Nanobody edits against an Entotheonella DUF6916 protein

The target is a DUF6916 domain-containing protein from Entotheonella, and the sequence shown may be just one domain of it. Its site lies mostly on beta strands, where hydrophobic side chains sit among charged ones, many of them acidic.

Target sequence: MARSLTPATFEGHEQETFYLMADETLVACELVEVERIKMPPPKKWGSAGHPLREEPFKIVFRGPLEHLLPQRTYPVRHDGLGELGGIFVVPIDKDEKGYYYEAIFN

Starting binder, a nanobody of 124 residues: EVQLVESGGGLVRAGGSLRLSCAASLRGINTRRLGVGWFRQDPGKEREFVAAITWNIDYPSYPDSVKGRFTISKDNARNAVYLQMNNLKPEDTAVYYCAVGKFSMLGFSPVDYWGQGTQVTVSS

Predicted complex (target, then binder):
Amino acid sequence: MARSLTPATFEGHEQETFYLMADETLVACELVEVERIKMPPPKKWGSAGHPLREEPFKIVFRGPLEHLLPQRTYPVRHDGLGELGGIFVVPIDKDEKGYYYEAIFN
Amino acid sequence: EVQLVESGGGLVRAGGSLRLSCAASLRGINTRRLGVGWFRQDPGKEREFVAAITWNIDYPSYPDSVKGRFTISKDNARNAVYLQMNNLKPEDTAVYYCAVGKFSMLGFSPVDYWGQGTQVTVSS
């Protein structure tokens, strides 16, 4: 089964639970946003000639307040979609419902 | 109204330290997914990202060029954001700008508000 992630992988699964594997703990997070990204010019990153992926996008997860997940790549699982591989996430916000984490696929 | 006032710039010898401050009045804006941070600029070049901290969780981010030397922090009681710059190099010479915008892994984009800048000069 190919694990090439696209916006279509996540579209339709908003409000569903995705499990981020933090060491020995499964952290249940909710997918709260999937957004397709318009293709901006590359900003930097040493290799300006590298092409962006065909369908760049971002997702946002919300996890529990008990577990601030540091910026890192986490294995991600979903009951219907199975193992999604490692996803790099960055904490971007917090409110009374939880911590918010962004992952960008470009 | 948003006001960003930088201070703490100056002349320092290579290897030295400086601490920049940004007094940040953020009244009337939505702080969801907001970042506050620093950019720097050499004449004739684009502004370069230096550091950011997420407003609601105090999570810092840095490019590789300054990791381990620069530390961003925030003091909510004083409405201030600080950049501690250690082991300064001549290459760090630039105008440093406080910035506010939506935070993302792709960087501050777009930056919604800029300060007027403070000069940092690192001599050999």
């Amino acid at each position: 089964m190919a694990r090439s992630l696209t916006p279509a992988t996540f579209e339709g699964h908003e409000q569903e639970t995705f499990y981020l594997m933090a060491d020995e703990t499964l952290v249940a997070c909710e997918l709260v946003e999937v957004e397709r990204i318009k293709m901006p010019p590359p900003k930097k990153w040493g290799s300006a000639g590298h092409p962006l992926r065909e369908e760049p996008f971002k997702i946002v997860f919300r996890g529990p307040l008990e577990h601030l997940l540091p910026q890192r790549t986490y294995p991600v699982r979903h009951d219907g979609l199975g193992e999604l591989g490692g996803i790099f996430v960055v904490p971007i916000d917090k409110d009374e419902k939880g911590y918010y984490y962004e992952a960008i696929f470009n | 109204e948003v006001q960003l006032v930088e201070s703490g710039g100056g002349l320092v010898r290579a290897g030295g330290s400086l601490r920049l401050s940004c007094a940040a009045s953020l009244r009337g804006i939505n702080t969801r997914r907001l970042g506050v941070g620093w950019f720097r600029q050499d004449p004739g070049k684009e502004r370069e990202f230096v550091a950011a901290i997420t407003w609601n969780i105090d999570y810092p981010s840095y490019p590789d060029s300054v990791k381990g030397r620069f530390t961003i922090s925030k003091d909510n009681a004083r409405n201030a954001v600080y950049l501690q710059m250690n082991n300064l190099k001549p290459e760090d010479t630039a105008v440093y700008y406080c910035a506010v915008g939506k935070f993302s892994m792709l960087g501050f984009s777009p930056v919604d508000y800029w300060g007027q800048g403070t000069q940092v000069t690192v001599s050999s």

All structures and outcomes here are computed predictions, not laboratory measurements. Numbering runs sequentially along each chain rather than by an antibody scheme. Each design edits the running best, initially the starting nanobody, whose binding loops are CDR1, CDR2 and CDR3.

1. Binder Arg33, in CDR1, forms a salt bridge with target Glu33, lies near Lys58, touches Ile92 and Asp93, and has a backbone hydrogen bond to Asp93. Binder Ser109, in CDR3, has no steady partner. What does R33D+S109Y do to predicted affinity? It lowers it sharply. No reliable binding pose emerges, possibly because aspartate brings negative charge to an already acidic patch.

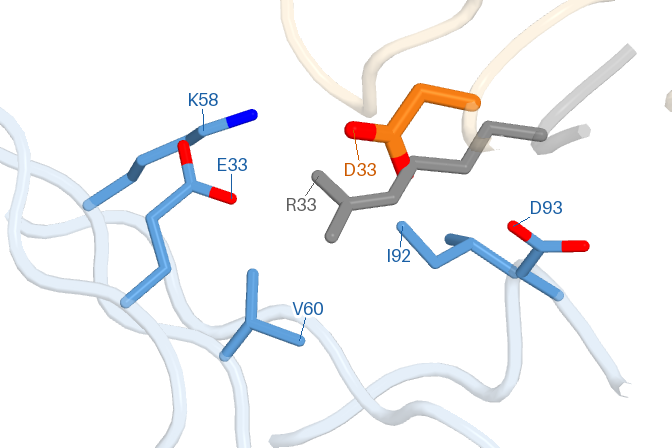
R33D beside target Glu33, Lys58 and Asp93, with the old side chain gray, the new one orange and target residues blue. In every panel, a dashed line is a polar contact in that particular model; the text goes by what most predictions agree on, which may be fewer bonds.

2. Binder Arg32, in CDR1, forms salt bridges with target Asp93 and Asp95, while Ser104, in CDR3, hydrogen-bonds to target Glu102. How is the favourability of binding affected by R32L+S104R? It is predicted to fall steeply. The binder cannot be placed with confidence. Leucine cannot form salt bridges and arginine needs more room than serine, so either edit could contribute.

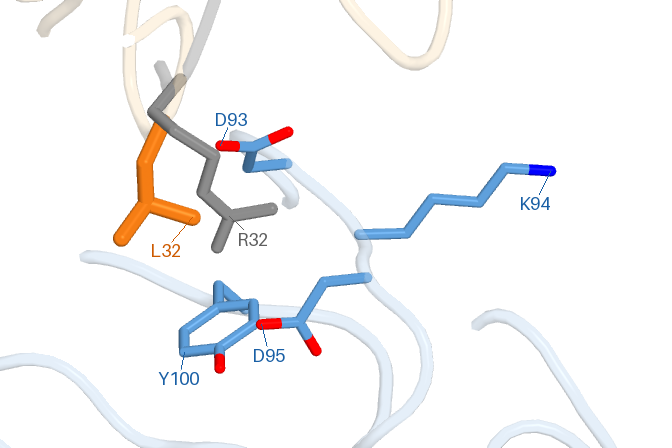
R32L near target Asp93, Asp95 and Tyr100.

3. Binder Arg33 pairs with target Glu33, and Met105, in CDR3, rests on target Val90. If R33G+M105Y were made, would it lose grip? Yes, its modelled grip loosens. In a shifted pose, Gly33 only grazes target Ile92, and Tyr105 meets target Phe88 and Ile104, while binder Leu106 leaves Ile104. Losing arginine's contacts plausibly outweighs anything the ring adds.

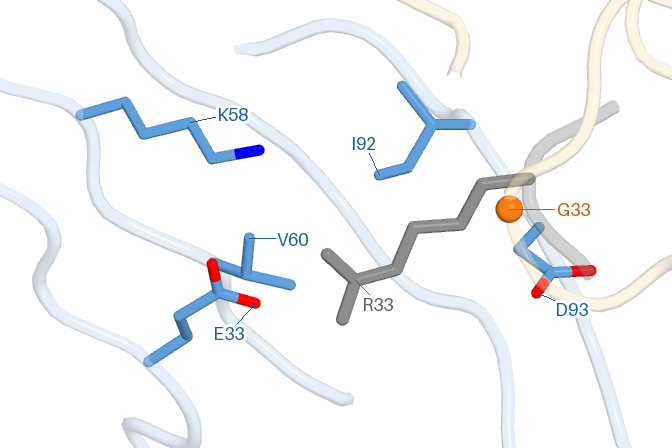
R33G near target Glu33, Ile92 and Asp93.

4. Together, binder Arg32 and Arg33 engage target Glu33, Asp93 and Asp95. Is R32S+R33G helpful, harmful or neutral? It is very harmful to predicted binding. The complex becomes uncertain, probably because neither small, uncharged replacement can pair with those acids.

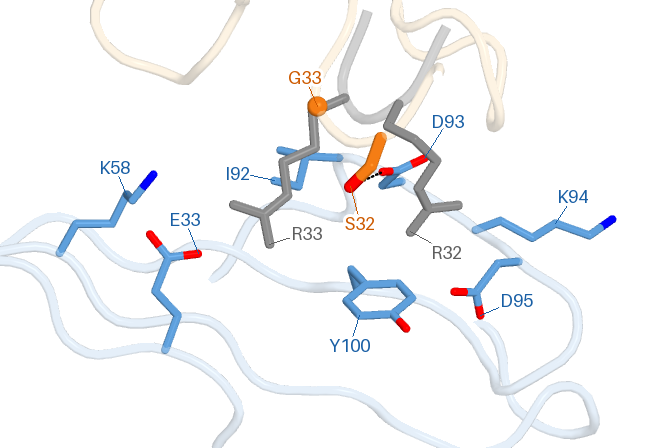
R32S+R33G near target Glu33, Asp93 and Asp95.

5. Binder Ile57, in CDR2, touches target Pro91, Lys94 and Tyr99, and binder Ser104 bonds to target Glu102. What does I57V+S104R do to affinity? Predicted affinity holds steady, and the edits are not kept. Val57 trades target Pro91 for Leu68 and Asp93. Arg104 forms a salt bridge with target Glu102 and touches Ile104, gains that repulsion from nearby target Lys58 may offset.

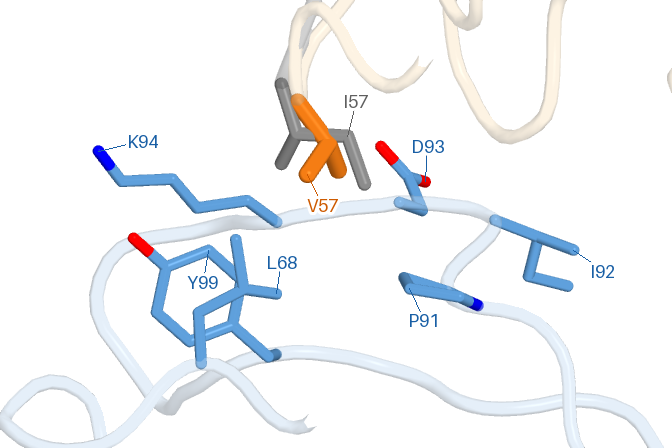
I57V among target Leu68, Pro91, Lys94 and Tyr99.

6. Binder Tyr59, in CDR2, lies against target Pro70, Gln71 and Pro91 and hydrogen-bonds to the Gln71 backbone. Binder Ser104 bonds to target Glu102. How does Y59L+S104K affect the favourability of binding? The computed favourability drops greatly. No dependable pose remains to explain why, though leucine lacks tyrosine's broad ring and bonding hydroxyl.

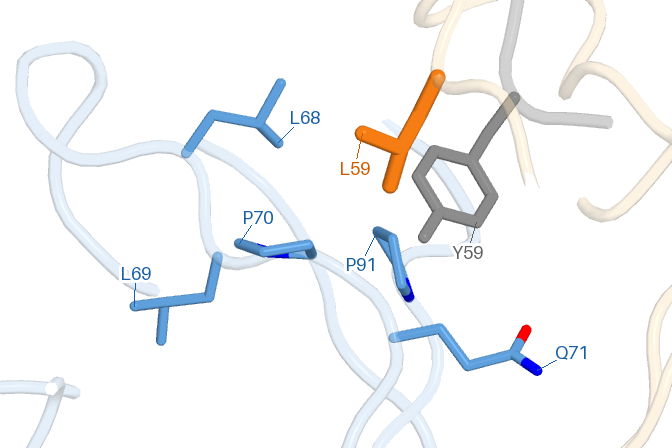
Y59L near target Pro70, Gln71 and Pro91.

7. Binder Arg33 reaches target Glu33, while binder Ser109 has no lasting contact. Would R33I+S109G lose grip on the target? Yes, its predicted grip is far looser, and its placement is unresolved. Isoleucine cannot supply the salt bridge, and glycine may make CDR3 floppier.

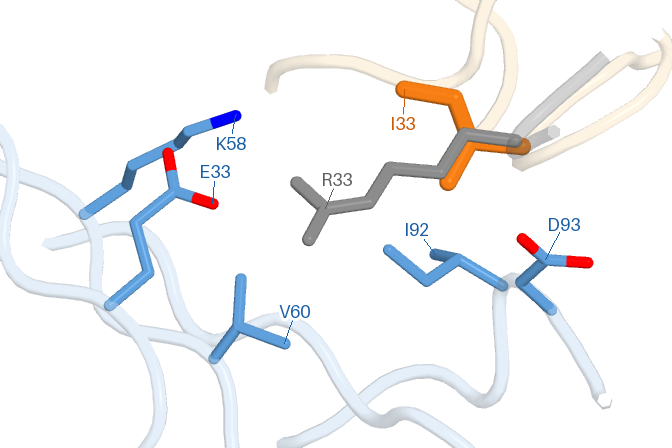
R33I beside target Glu33, Val60 and Ile92.

8. Binder Arg32 meets target Asp93 and Asp95, Ile57 meets target Pro91, Lys94 and Tyr99, and Leu106, in CDR3, meets target Ile104. Does R32K+I57Y+L106I help, hurt or do neither? It badly hurts predicted binding, leaving no trustworthy pose. Lysine preserves the charge, so altered shape, such as the bulkier Tyr57, may be responsible.

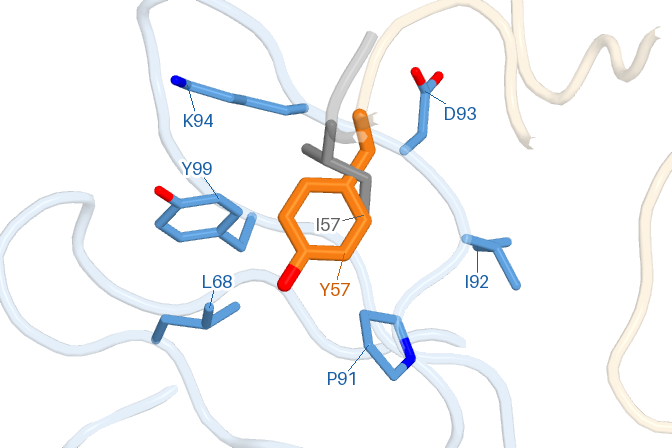
I57Y among target Pro91, Lys94 and Tyr99.

9. Binder Asn56, in CDR2, hydrogen-bonds to target Asp93, and binder Leu106 touches target Ile104. What does N56D+L106I do to expected affinity? It reduces it greatly. No clear complex emerges. Asp56 may repel target Asp93, although the changed branching at binder position 106 could also matter.

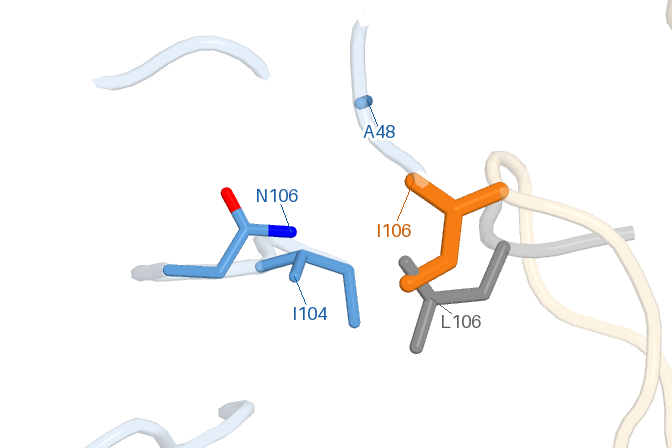
L106I near target Ala48, Ile104 and Asn106.

10. Binder Arg32 and Arg33 hold the target's acids, and binder Met105 touches target Val90. How does R32S+R33G+M105Y affect the favourability of binding? It goes far down in the prediction, with no settled pose. As in design 4, losing both arginines is the likely cost, and Tyr105 does not compensate.

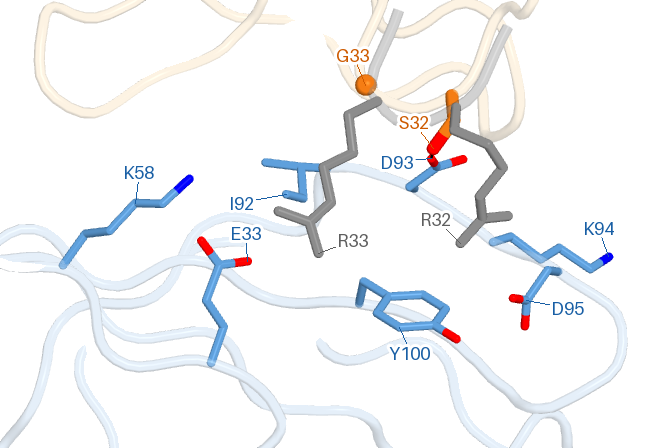
R32S+R33G beside target Glu33, Asp93 and Asp95.

11. Binder Ile57 sits against target Pro91, Lys94 and Tyr99, and Met105 against target Val90. If I57L+M105Y were made, would it lose grip? No, its predicted grip tightens greatly, and it becomes the running best. Leu57 adds target Asp93, while Tyr105 spans target Gln71, Phe88 and Val90. The ring plausibly covers this largely hydrophobic patch better than methionine, though neither edit is tested alone. Elsewhere, binder Arg32 loses its salt bridge to target Asp93, and binder Tyr59 and Leu106 leave target Pro70 and Ile104, respectively.

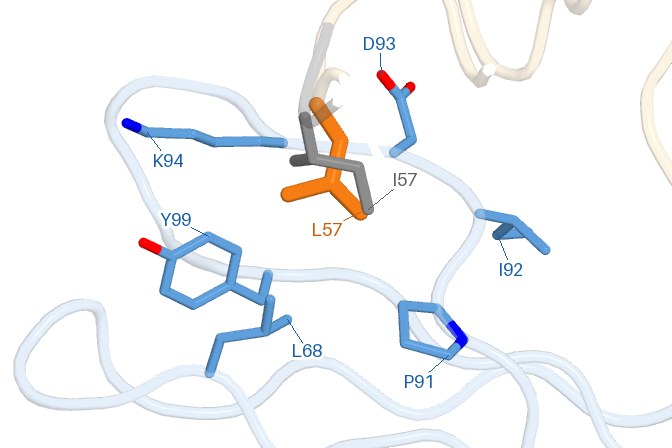
I57L among target Pro91, Asp93, Lys94 and Tyr99.

12. Binder Arg33 still pairs with target Glu33, Thr54 in CDR2 touches target Ile92, and Ser104 bonds to target Glu102. Is R33L+T54S+S104K helpful, harmful or neutral? It is severely harmful to modelled binding. The pose is uncertain, but leucine's lack of charge and lysine's extra length are both plausible causes.

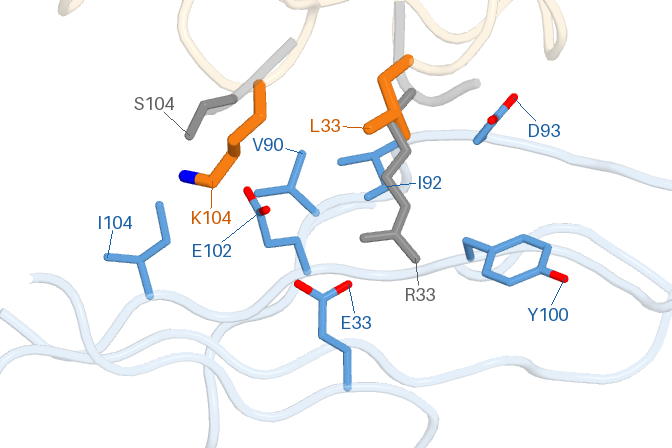
R33L+S104K near target Glu33, Ile92 and Glu102.

13. Binder Arg33 contacts target Glu33, Val60, Ile92 and Asp93, while Tyr59 contacts target Gln71 and Pro91. What does R33H+Y59L do to predicted affinity? It lowers it substantially. His33 hydrogen-bonds to target Asp93 and touches Ile92 and Tyr100, but makes no salt bridge. Leu59 retains only target Pro91. The lost links to Glu33 and Gln71 probably outweigh new CDR3 contacts with target Ile104.

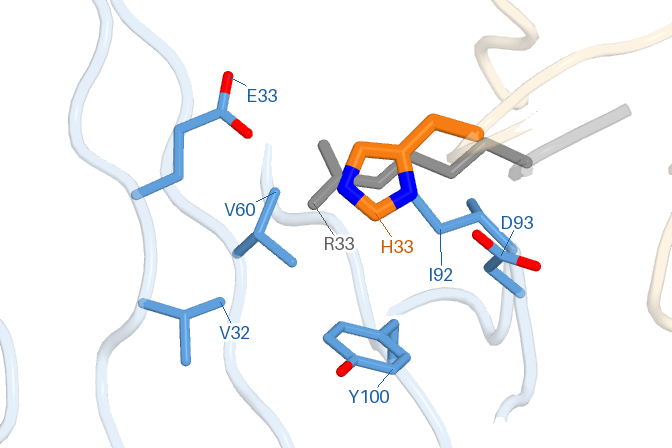
R33H beside target Glu33, Asp93 and Tyr100.

14. Binder Arg33 bridges to target Glu33, and Thr54 leans on target Ile92. How is the favourability of binding affected by R33W+T54F? It is predicted to go down. Trp33 covers target Val60, Ile92, Asp93 and Tyr100 without a salt bridge, and Phe54 stays on Ile92. The pose moves and binder Phe103 leaves target Val90 and Ile92, suggesting that the added rings crowd the interface.

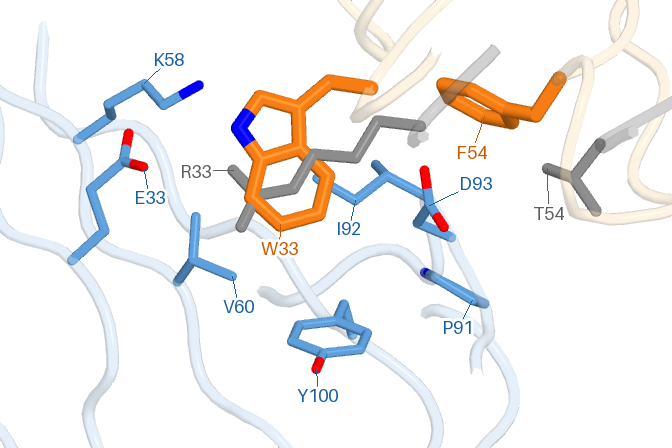
R33W+T54F near target Val60, Ile92 and Tyr100.

15. Binder Ser104 bonds to target Glu102, and Tyr105 covers target Gln71, Phe88 and Val90. Would S104L+Y105W lose grip? Yes, its computed grip weakens greatly. The binder shifts, and neither new residue finds a steady partner. Leucine's side chain cannot hydrogen-bond, and tryptophan may be too large here.

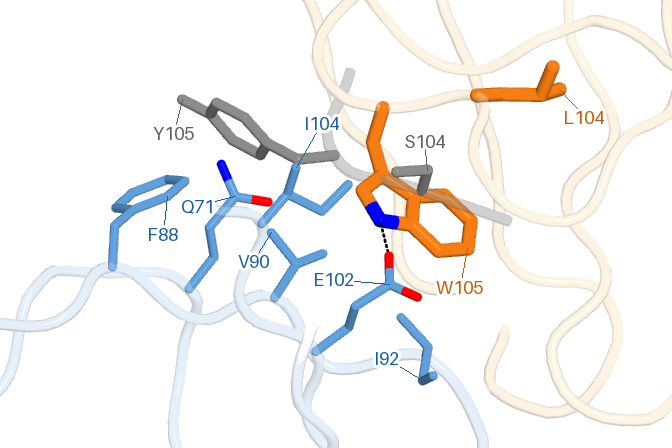
S104L+Y105W near target Phe88, Val90 and Glu102.

16. Binder Arg32 pairs with target Asp95, Thr54 touches target Ile92, and Asn56 bonds to target Asp93. Does R32Y+T54S+N56A help, hurt or do neither? It helps predicted binding and becomes the running best. Tyr32 hydrogen-bonds to target Glu33 and lies against Tyr100, Ser54 bonds to the backbone of target Ile92, and Ala56 touches target Lys94. Binder Arg33 gains a salt bridge with target Glu102, while binder Tyr59 reaches target Val90. Smaller CDR2 side chains may let the loops settle better, but no single edit can take the credit.

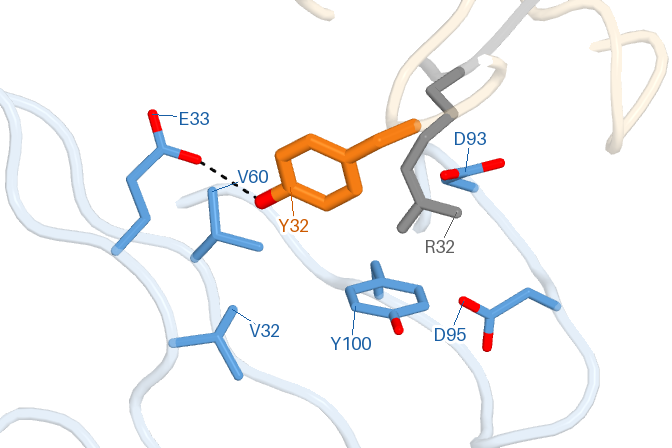
R32Y near target Glu33, Asp95 and Tyr100.

17. Binder Leu57 lies along target Pro91 to Lys94 and touches Tyr99, while Pro110, in CDR3, has no steady contact. What does L57I+P110E do to predicted affinity? It raises it, and both edits join the running best. Ile57 loses target Tyr99 and Glu110 finds no stable partner, so their own contacts do not explain the gain. Replacing proline may let CDR3 adjust, since binder Lys102 now forms a salt bridge with target Glu33.

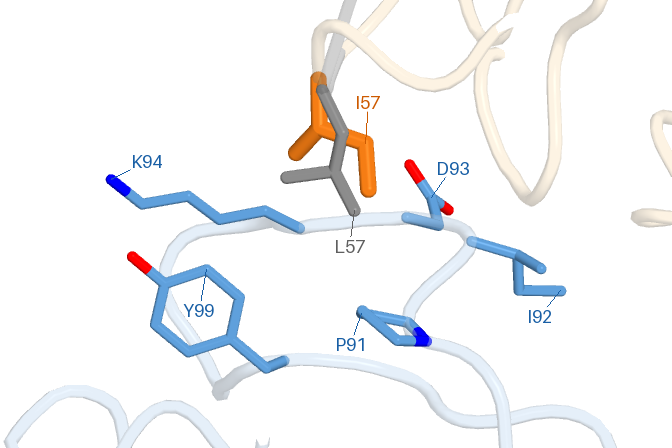
L57I beside target Pro91, Ile92, Lys94 and Tyr99.

18. Binder Ser54 bonds to the backbone of target Ile92, and Ser104 to target Glu102. How does S54G+S104G affect the favourability of binding? The computed favourability falls. Gly54 has no lasting contact, Gly104 merely brushes target Val90 and Ile92, and in the altered pose binder Arg33 loses its bridge to target Glu33. The serine hydroxyls probably help hold the loops in register.

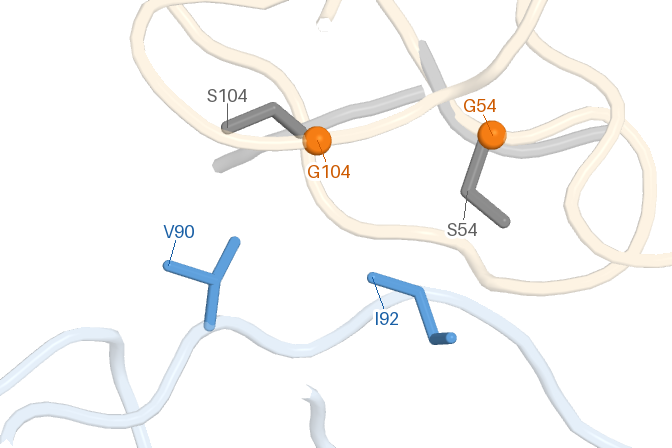
S54G+S104G near target Val90 and Ile92, with the old binder laid onto the new pose.

19. Binder Tyr32 engages target Glu33 and Tyr100, and Ser54 bonds to target Ile92. If Y32E+S54T were made, would it lose grip? Yes, its predicted grip loosens greatly. Glu32 only skims target Asp93, and Thr54 touches Ile92 without the hydrogen bond. Binder Arg33, Lys102 and Ser109 lose their links to target Glu102, Glu33 and Lys58, respectively. Repulsion between the new glutamate and the acidic surface is a likely contributor.

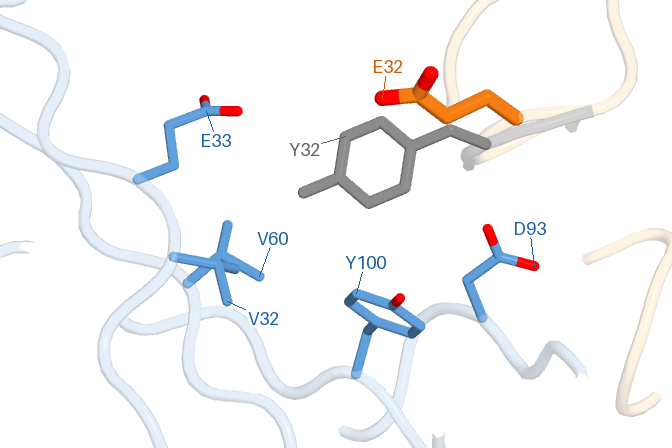
Y32E near target Glu33, Asp93 and Tyr100.

The overall best is design 17, which differs from the start by R32Y+T54S+N56A+M105Y+P110E, position 57 having returned to isoleucine. It is predicted to bind far better than the start, with a confidently modelled interface.

Its sequence: EVQLVESGGGLVRAGGSLRLSCAASLRGINTYRLGVGWFRQDPGKEREFVAAISWAIDYPSYPDSVKGRFTISKDNARNAVYLQMNNLKPEDTAVYYCAVGKFSYLGFSEVDYWGQGTQVTVSS

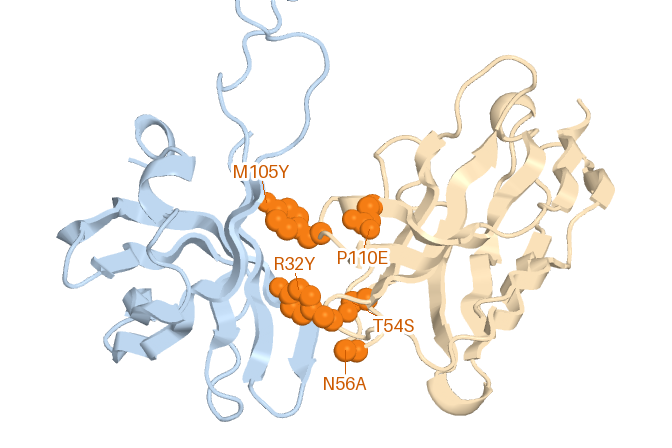
The final complex, with the target pale blue, the binder pale orange and side chains that differ from the start as orange spheres.

The predictions favour a binder that meets the target's acids with positive charges and hydroxyls while covering the hydrophobic residues between them. Binder Arg33 pairs with target Glu33 and Glu102, supported at Glu33 by binder Lys102 and Tyr32. Every design replacing Arg33 fares worse, though each also carries other edits. Small hydrogen-bonding serines suit binder positions 54 and 104, facing target Ile92 and Glu102. Isoleucine or leucine at binder position 57 fits along target Pro91 to Lys94, and binder Tyr59, Phe103, Tyr105 and Leu106 cover the target patch of Phe88, Val90, Ile92 and Ile104.

With the same caution about combined edits, the predictions disfavour acids at binder positions 32, 33 and 56, leucine at 59, very bulky rings at 54 and 105, and glycine in place of the bonding serines.